# The W42 face of a DUF4440 protein and its minibinder

A tryptophan marks this site on the DUF4440 domain-containing protein from Buchananella hordeovulneris, lying on a strand amid several arginines and small hydrophobic patches. The binder was a 75-residue miniprotein. All structures and outcomes here came from computation, and no affinity was measured.

Target sequence: MSRDAWAREEALLQPAVRADPATVARLLSPDFVEFGLSGRSWQRAETIAALSARPANTAGYVLIDRQARLLDADTVELTYRLKIGARSSRRTSRWRYDGERLRCYFHRGVAED

Starting binder: SLSREARRAILERQLASTRERLEKRKELREEGGGGEEVEAAIEAADDAPGEDPLTDEELRAQLPETIKQLRELAQ

Here is the predicted structure of the unmutated complex.
Amino acid sequence: MSRDAWAREEALLQPAVRADPATVARLLSPDFVEFGLSGRSWQRAETIAALSARPANTAGYVLIDRQARLLDADTVELTYRLKIGARSSRRTSRWRYDGERLRCYFHRGVAED
Amino acid sequence: SLSREARRAILERQLASTRERLEKRKELREEGGGGEEVEAAIEAADDAPGEDPLTDEELRAQLPETIKQLRELAQ
Repeated sequence: MSRDAWAREEALLQPAVRADPATVARLLSPDFVEFGLSGRSWQRAETIAALSARPANTAGYVLIDRQARLLDADTVELTYRLKIGARSSRRTSRWRYDGERLRCYFHRGVAED
Repeated sequence: SLSREARRAILERQLASTRERLEKRKELREEGGGGEEVEAAIEAADDAPGEDPLTDEELRAQLPETIKQLRELAQ
């Protein structure tokens, strides 16, 4: 479960995946919510639309200090630092099986000083 | 895995998007004359789902990287 969740977390950073709303939709639960560095929240439809509308070049993004924690039999929480140049943020994602699919239902970024 | 054509299209959209964001920041600063209100407007314009706000330096650094990726794809 953890290895599959990390692969999917990394996939959401890939430009080809972000540019494909159908692929992003399969990775996000219907109740997906995320919180940005500003503290604003967005829901699934907003995230799907924004990822394809604003194609970021994520080639220099690096995930470090990765940890995974089982919350229950079907749910894993990923924590890591996302490094972009000299800045980094702490990230939390929660992935849960929805039948046969592993989907993200929560993501939060918090700035680091 | 994507075709070469599809990868090129994504990179071209990335390049155009980065240029557009830099131009919008330039326009906002020229109209507002610089200052905290203008910088807050730029940050708010960058506040989007799945995206972190980038400094000018970080955003500008994407240009040569995207151009390099396009050149490598063309070989």

In the starting model, binder helix 1 lay along target P15, A16 and the loop from R54 to N57. The binder's central loop, following helix 2, crossed target W42 toward I84, R87 and R91, and helix 3 met target N57. Each mutant carried one or more substitutions in the binder and was compared with the baseline, the best design up to that point.

## Helix 1 and the target's R54–N57 loop

With R21->M, the binder was predicted to bind more weakly than the baseline. Binder R21 had rested against target R54 despite their like charges, whereas methionine hardly reached it. The salt bridge from binder D46 to target R54 also disappeared, so relieving the repulsion apparently did not repay the contacts lost.

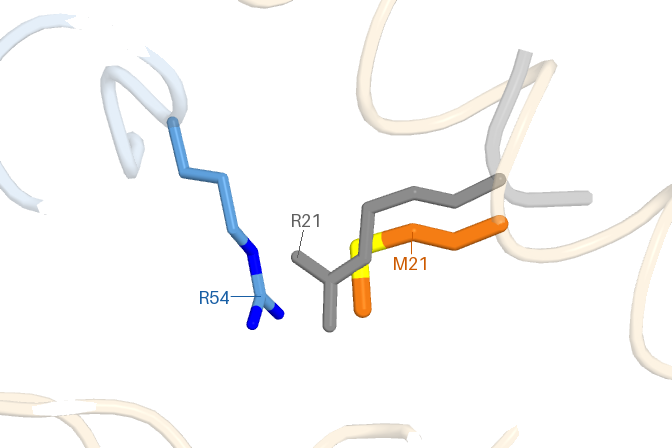
R21->M beside target R54, with the old side chain in gray, the new one in orange and target residues in blue. Each close-up shows one of several predicted models, with close polar atoms joined by dashes; some don't hold up in repeat predictions, and the text doesn't count them.

Together, I10->A, L54->A, Q62->H and E65->N were expected to weaken binding greatly. Binder I10 had covered target P15, A16 and A19, and binder Q62 had hydrogen-bonded to the backbone of target N57, while the other two only grazed the target. The mutant could not be placed reliably, leaving its contacts unknown and the blame unassigned.

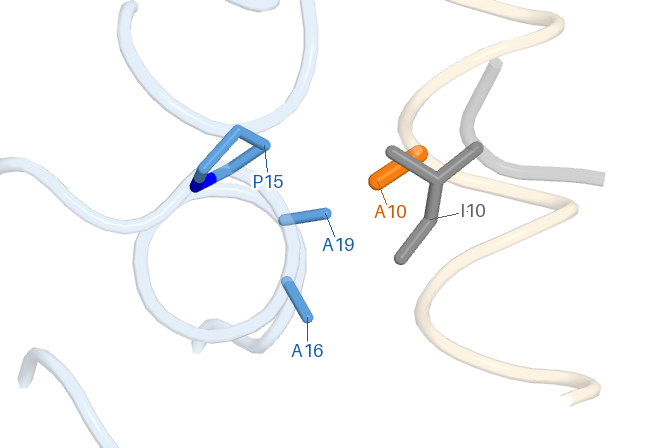
I10->A with target P15, A16 and A19.

The computed interface for Q14->M was better, and this mutant became the baseline. Methionine gave up glutamine's hydrogen bond to the backbone of target A56, but kept the packing against P55, A56 and N57 and added P15. A flexible, nonpolar side chain probably suited this patch of prolines and alanine better than an amide did.

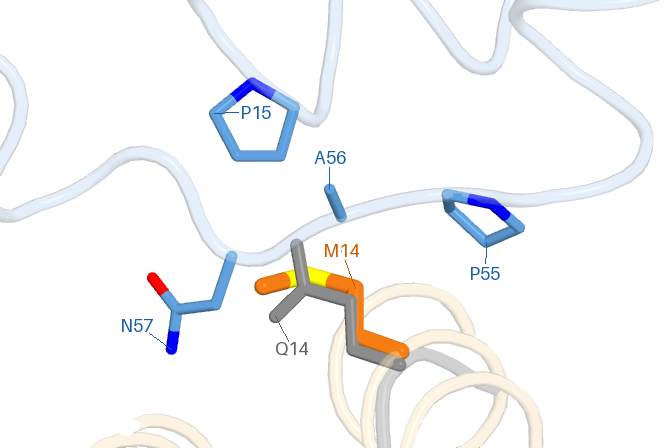
Q14->M with target P15, P55, A56 and N57.

## The central loop and its flanking helices

With D52->A, the modelled binder held the target far less avidly. Binder D52 had formed a salt bridge with target R91 and lain against L37 and I84, whereas alanine touched only target Y61. Binder G50 and P53 also lost backbone hydrogen bonds to target R18 and R87. Although other bonds formed, the shifts suggested that the aspartate helped position the loop.

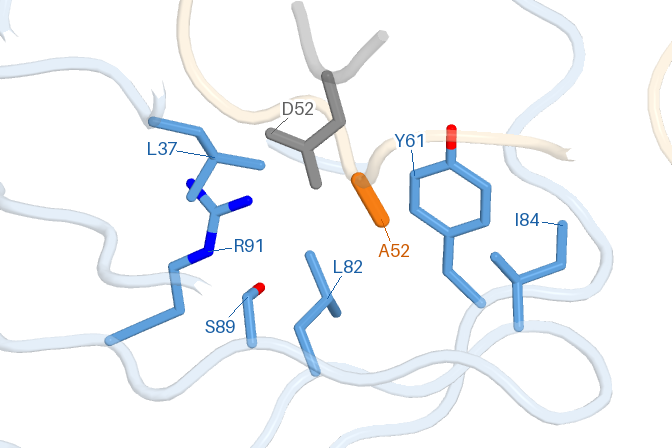
D52->A with target L37, Y61, I84 and R91.

The prediction for M14->V, P49->S, Q62->I and Q69->W was severely impaired binding. These substitutions altered the methionine beside target P15, the proline against target W42, and two hydrogen-bond partners of target N57. No trustworthy arrangement of the complex emerged, so their separate effects could not be read.

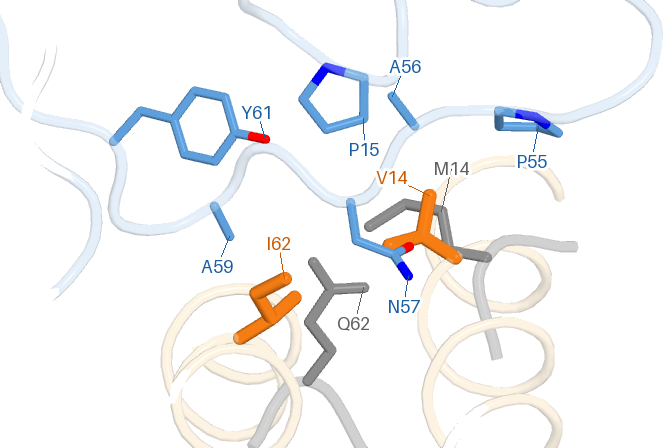
M14->V and Q62->I with target P15, P55, N57 and Y61.

L54->A probably left the binder much less tightly bound. Binder L54 had leaned on target I84, and alanine merely brushed R87. Farther off, binder D47 left target W42 and binder I10 left target A19. The leucine may have steadied the loop more than its modest contact implied, and its removal could have contributed to the earlier combined loss.

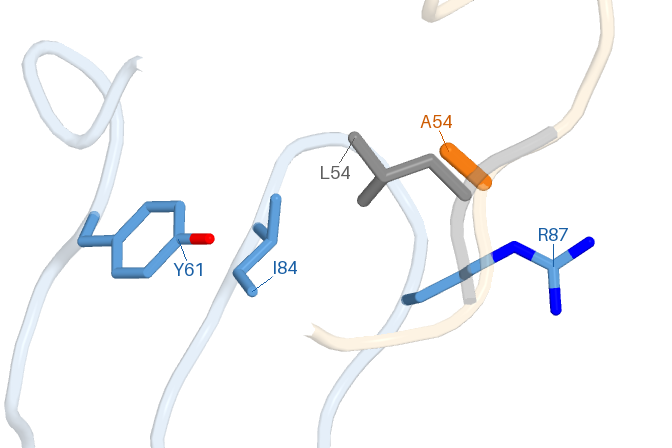
L54->A with target Y61, I84 and R87.

The mutant combining I10->L, A48->Q, P53->R and P64->A was predicted to bind more strongly, and all four substitutions entered the baseline. Binder L10 kept target P15 and A16 but not A19. Binder R53 retained proline's contacts with target L37 and R87 and added a hydrogen bond to the L37 backbone, while binder Q62 gained one to target Y61. Binder Q48 stayed marginal and A64 made no lasting contact. The new bonds may have helped, but no substitution was tested alone.

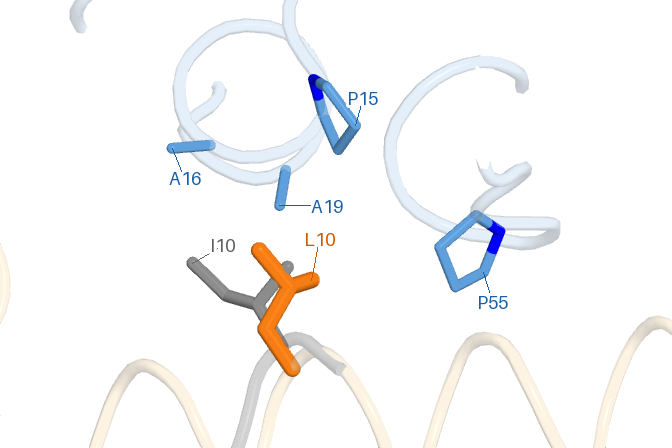
I10->L with target P15, A16, A19 and P55.

L10->F, R21->Y, R53->Q and E58->N were together expected to weaken binding. Phenylalanine reached additional target residues, A19 and P55, and tyrosine stayed against target R54. Binder Q53 traded target L37 for hydrogen bonds to L82, S89 and R91, while binder N58 lacked the salt bridge to target R87. Helix 1 also lost contacts with target A16 and S52. The many new contacts brought no net benefit, and no single cause stood out.

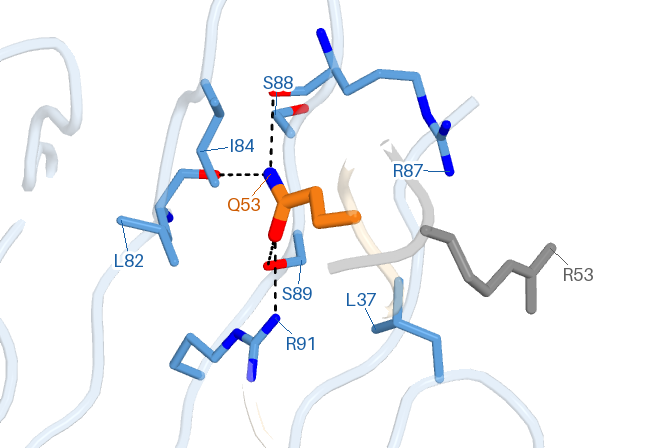
R53->Q with target L37, L82, R87, S89 and R91.

For P49->Y, the computed interface was worse than the baseline's. Binder P49 had nestled against target W42, T47 and A50, but tyrosine lay against target R54 instead. Binder D52 lost both target I84 and its salt bridge to R91. Proline's compact ring probably both fitted the tryptophan surface and held the loop in shape.

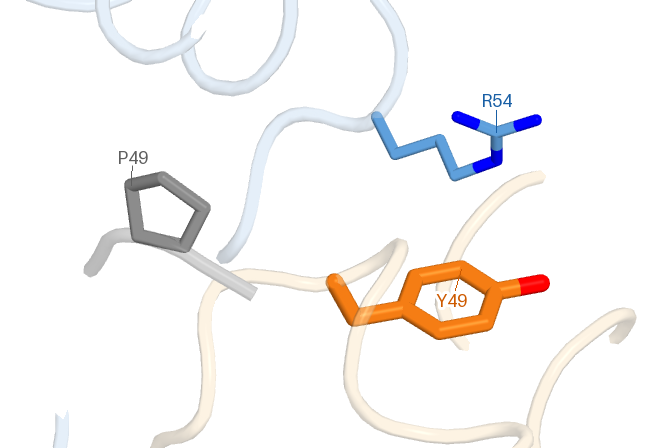
P49->Y with target R54, the old binder laid onto the new pose.

## Between the loop and helix 3

With Q48->R, L54->F, Q62->M and E65->D, the binder was modelled as binding far less avidly. Binder R48 brought a positive charge close to target R54, and binder F54 touched target Y61 as well as I84. Methionine could not keep glutamine's hydrogen bonds to target N57 and Y61. Binder D65 gained a bond to target N57, but binder Q69 lost its own. Repulsion and lost hydrogen bonds were both plausible causes.

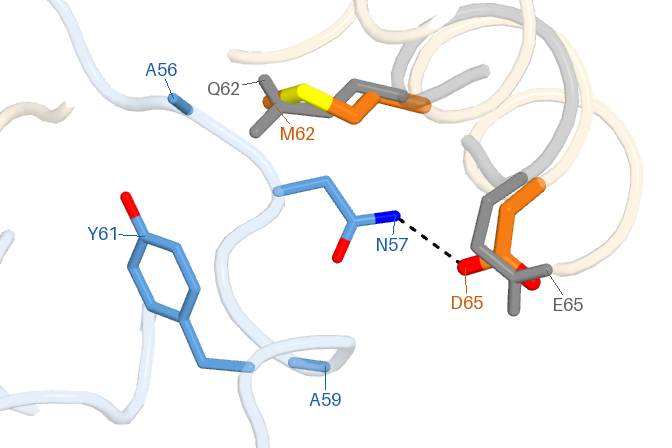
Q62->M and E65->D with target A56, N57, A59 and Y61.

The prediction for L2->P, D52->E, T55->I and E58->V was essentially unaltered binding, and the baseline stayed. Binder E52 preserved the salt bridge to target R91 and the contact with I84. Binder V58 kept target I84 but lost the bridge to R87, against which binder I55 now rested, and binder P2 let go of target A16. Glutamate thus seemed acceptable at position 52, though gains and losses could have cancelled.

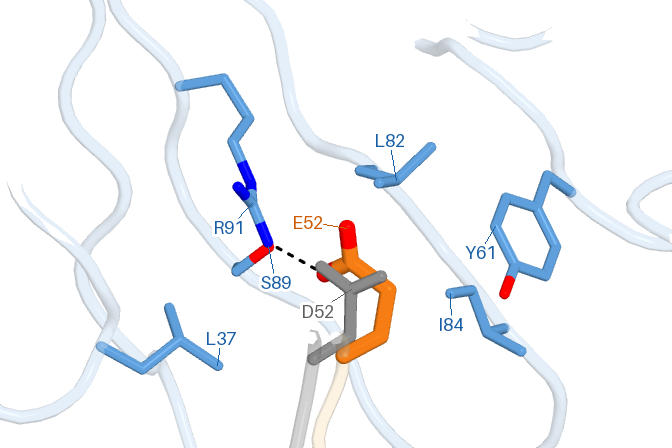
D52->E with target Y61, I84 and R91.

S17->D, P49->S, E51->G and E65->Y probably left the binder far less tightly bound. Binder D17 gained a salt bridge to target R54 as the one from binder E51 vanished, and binder Y65 remained peripheral. Like tyrosine before it, serine at position 49 abandoned target W42, T47 and A50 for R54. That echo pointed to the proline, although glycine may also have loosened the loop.

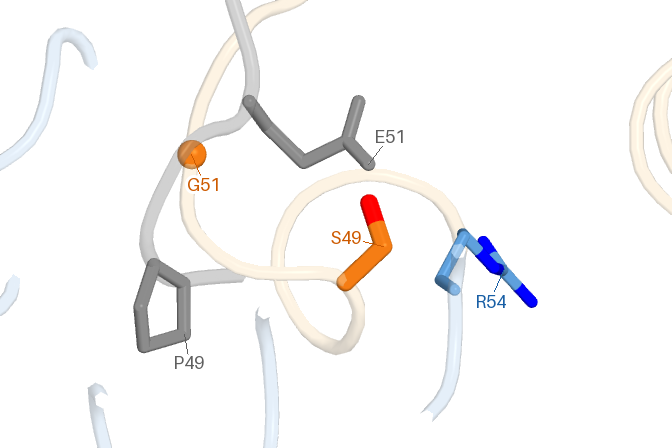
P49->S and E51->G with target R54, the old binder laid onto the new pose.

## The helices at target P15 and N57

L10->H was predicted to bind much more weakly than the baseline. Leucine had covered target P15 and A16, and histidine kept only P15. Binder M14 slipped off target P15, binder R13 lost its bond to the backbone of target S52, and even the bridge from binder D52 to target R91 broke. A polar ring seemed poorly matched to this nonpolar patch.

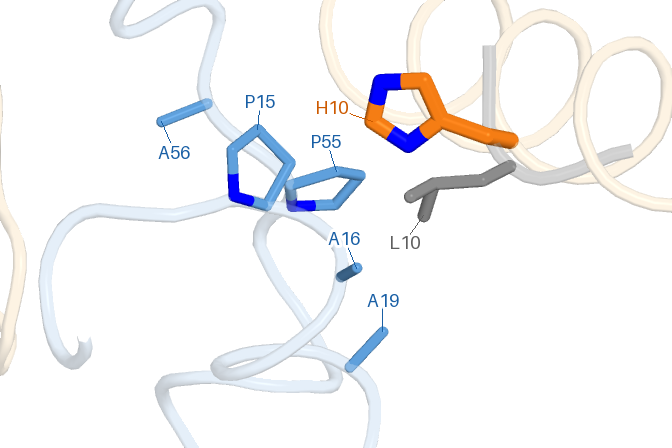
L10->H with target P15, A16, A19 and P55.

E65->L was expected to leave binding about as it was, and was not carried forward. Glutamate had only skimmed target N57 and A59, while leucine settled against N57. Extra nonpolar contact with this polar residue apparently offered little.

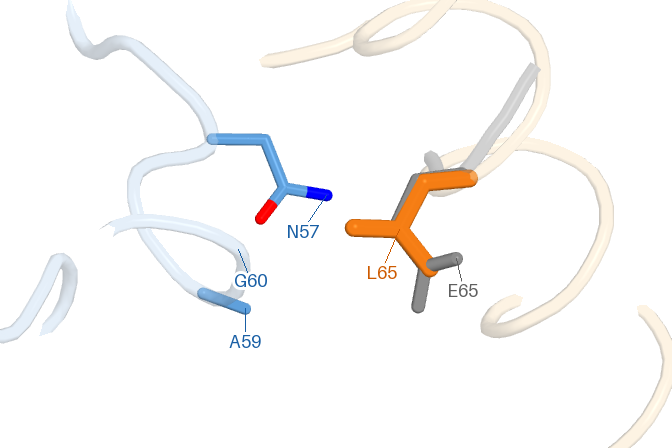
E65->L with target N57, A59 and G60.

## Around target R91 and N57

The computed interface for D52->Q was worse. Glutamine still lay against target I84 and also reached S88, but the neutral amide could not form the salt bridge to R91. New bonds elsewhere, including a bridge from binder E51 to target R18, did not make up the difference. Given the earlier glutamate, the missing charge seemed more important than the added length.

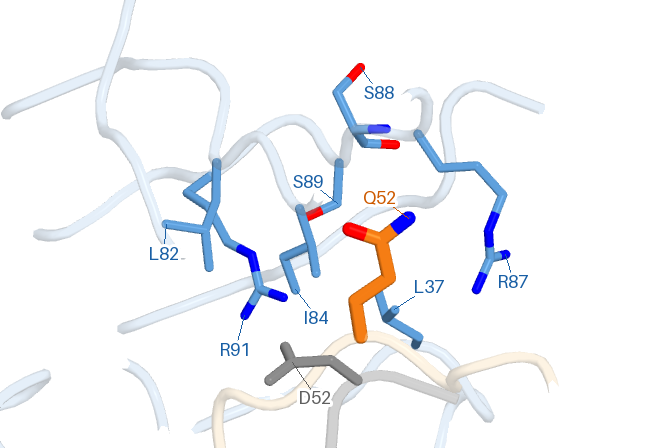
D52->Q with target I84, S88 and R91.

With T66->L, the modelled binder held the target less avidly. Threonine's hydrogen bond to target N57 gave way to simple packing, and binder Q69 and Q62 lost their bonds to target N57 and Y61. The small hydroxyl side chain probably supported a polar network that leucine disturbed.

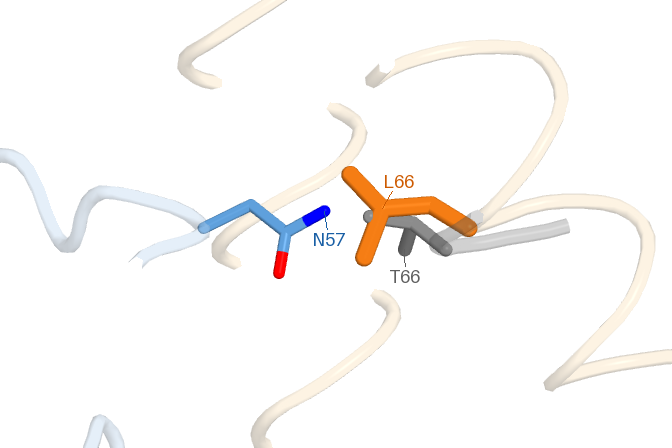
T66->L with target N57.

The prediction for K24->A, E31->R, D52->L and E58->D was impaired binding. Binder positions 24 and 31 stayed clear of the target, and binder D58 kept the bridge to target R87 but left I84. Binder L52 spread across target Y61, L82, K83, I84, S88 and S89 without pairing with R91. This fitted a preference for an acid there, although the other substitutions may have contributed.

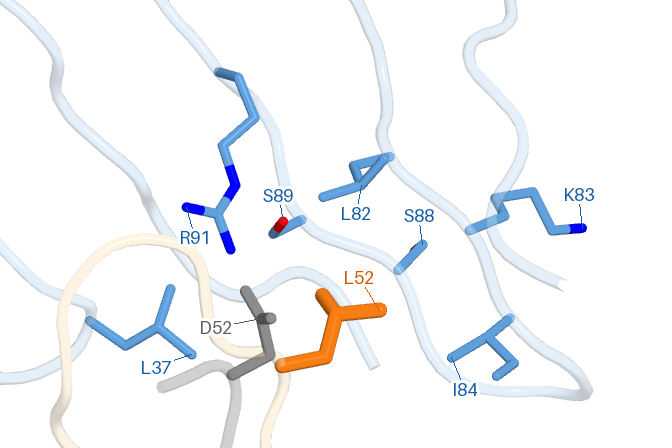
D52->L with target L82, K83, I84, S89 and R91.

D52->Y probably left the binder less tightly bound. Tyrosine lay against target L37, I84, R87 and S89 and hydrogen-bonded to the R87 backbone, but the salt bridge to R91 was gone. Binder R53 also stopped packing against target L37. Again, broader contact did not appear to replace the charge pair.

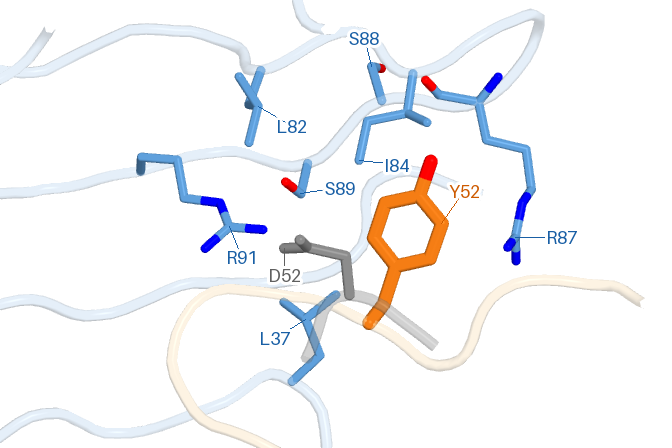
D52->Y with target L37, I84, R87, S89 and R91.

## What the target wants from a binder

The best design carried Q14->M together with I10->L, A48->Q, P53->R and P64->A. It was predicted to bind far better than the starting binder, with a confidently modelled interface.

Final binder: SLSREARRALLERMLASTRERLEKRKELREEGGGGEEVEAAIEAADDQPGEDRLTDEELRAQLAETIKQLRELAQ

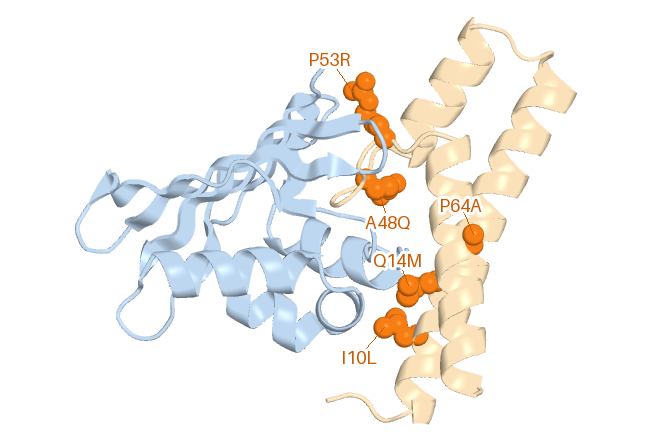
The final complex, with the target in pale blue, the binder in pale orange and side chains that differ from the start as orange spheres.

On binder helix 1, the predictions favored nonpolar side chains over target P15, A16 and P55: methionine at position 14, and leucine or isoleucine rather than histidine at position 10. Binder R21 fared better than methionine despite its nearness to target R54, which paired with binder D46 and E51.

In the binder's loop, they favored proline at position 49 against target W42, leucine at 54 against target I84, and an acid at 52 facing target R91. Every mutant with a neutral residue at 52 was predicted to bind more weakly, however much surface it covered. Binder R53 offered a hydrogen bond to the backbone of target L37, though its own benefit was never isolated.

On helix 3, they favored keeping polar partners for target N57, most clearly binder T66, with weaker evidence for Q62 and Q69. Binder position 65 accepted leucine without gain. Overall, the predictions argued against trimming or replacing the loop's proline and leucine, and against trading the R91 salt bridge or the N57 hydrogen bonds for hydrophobic bulk.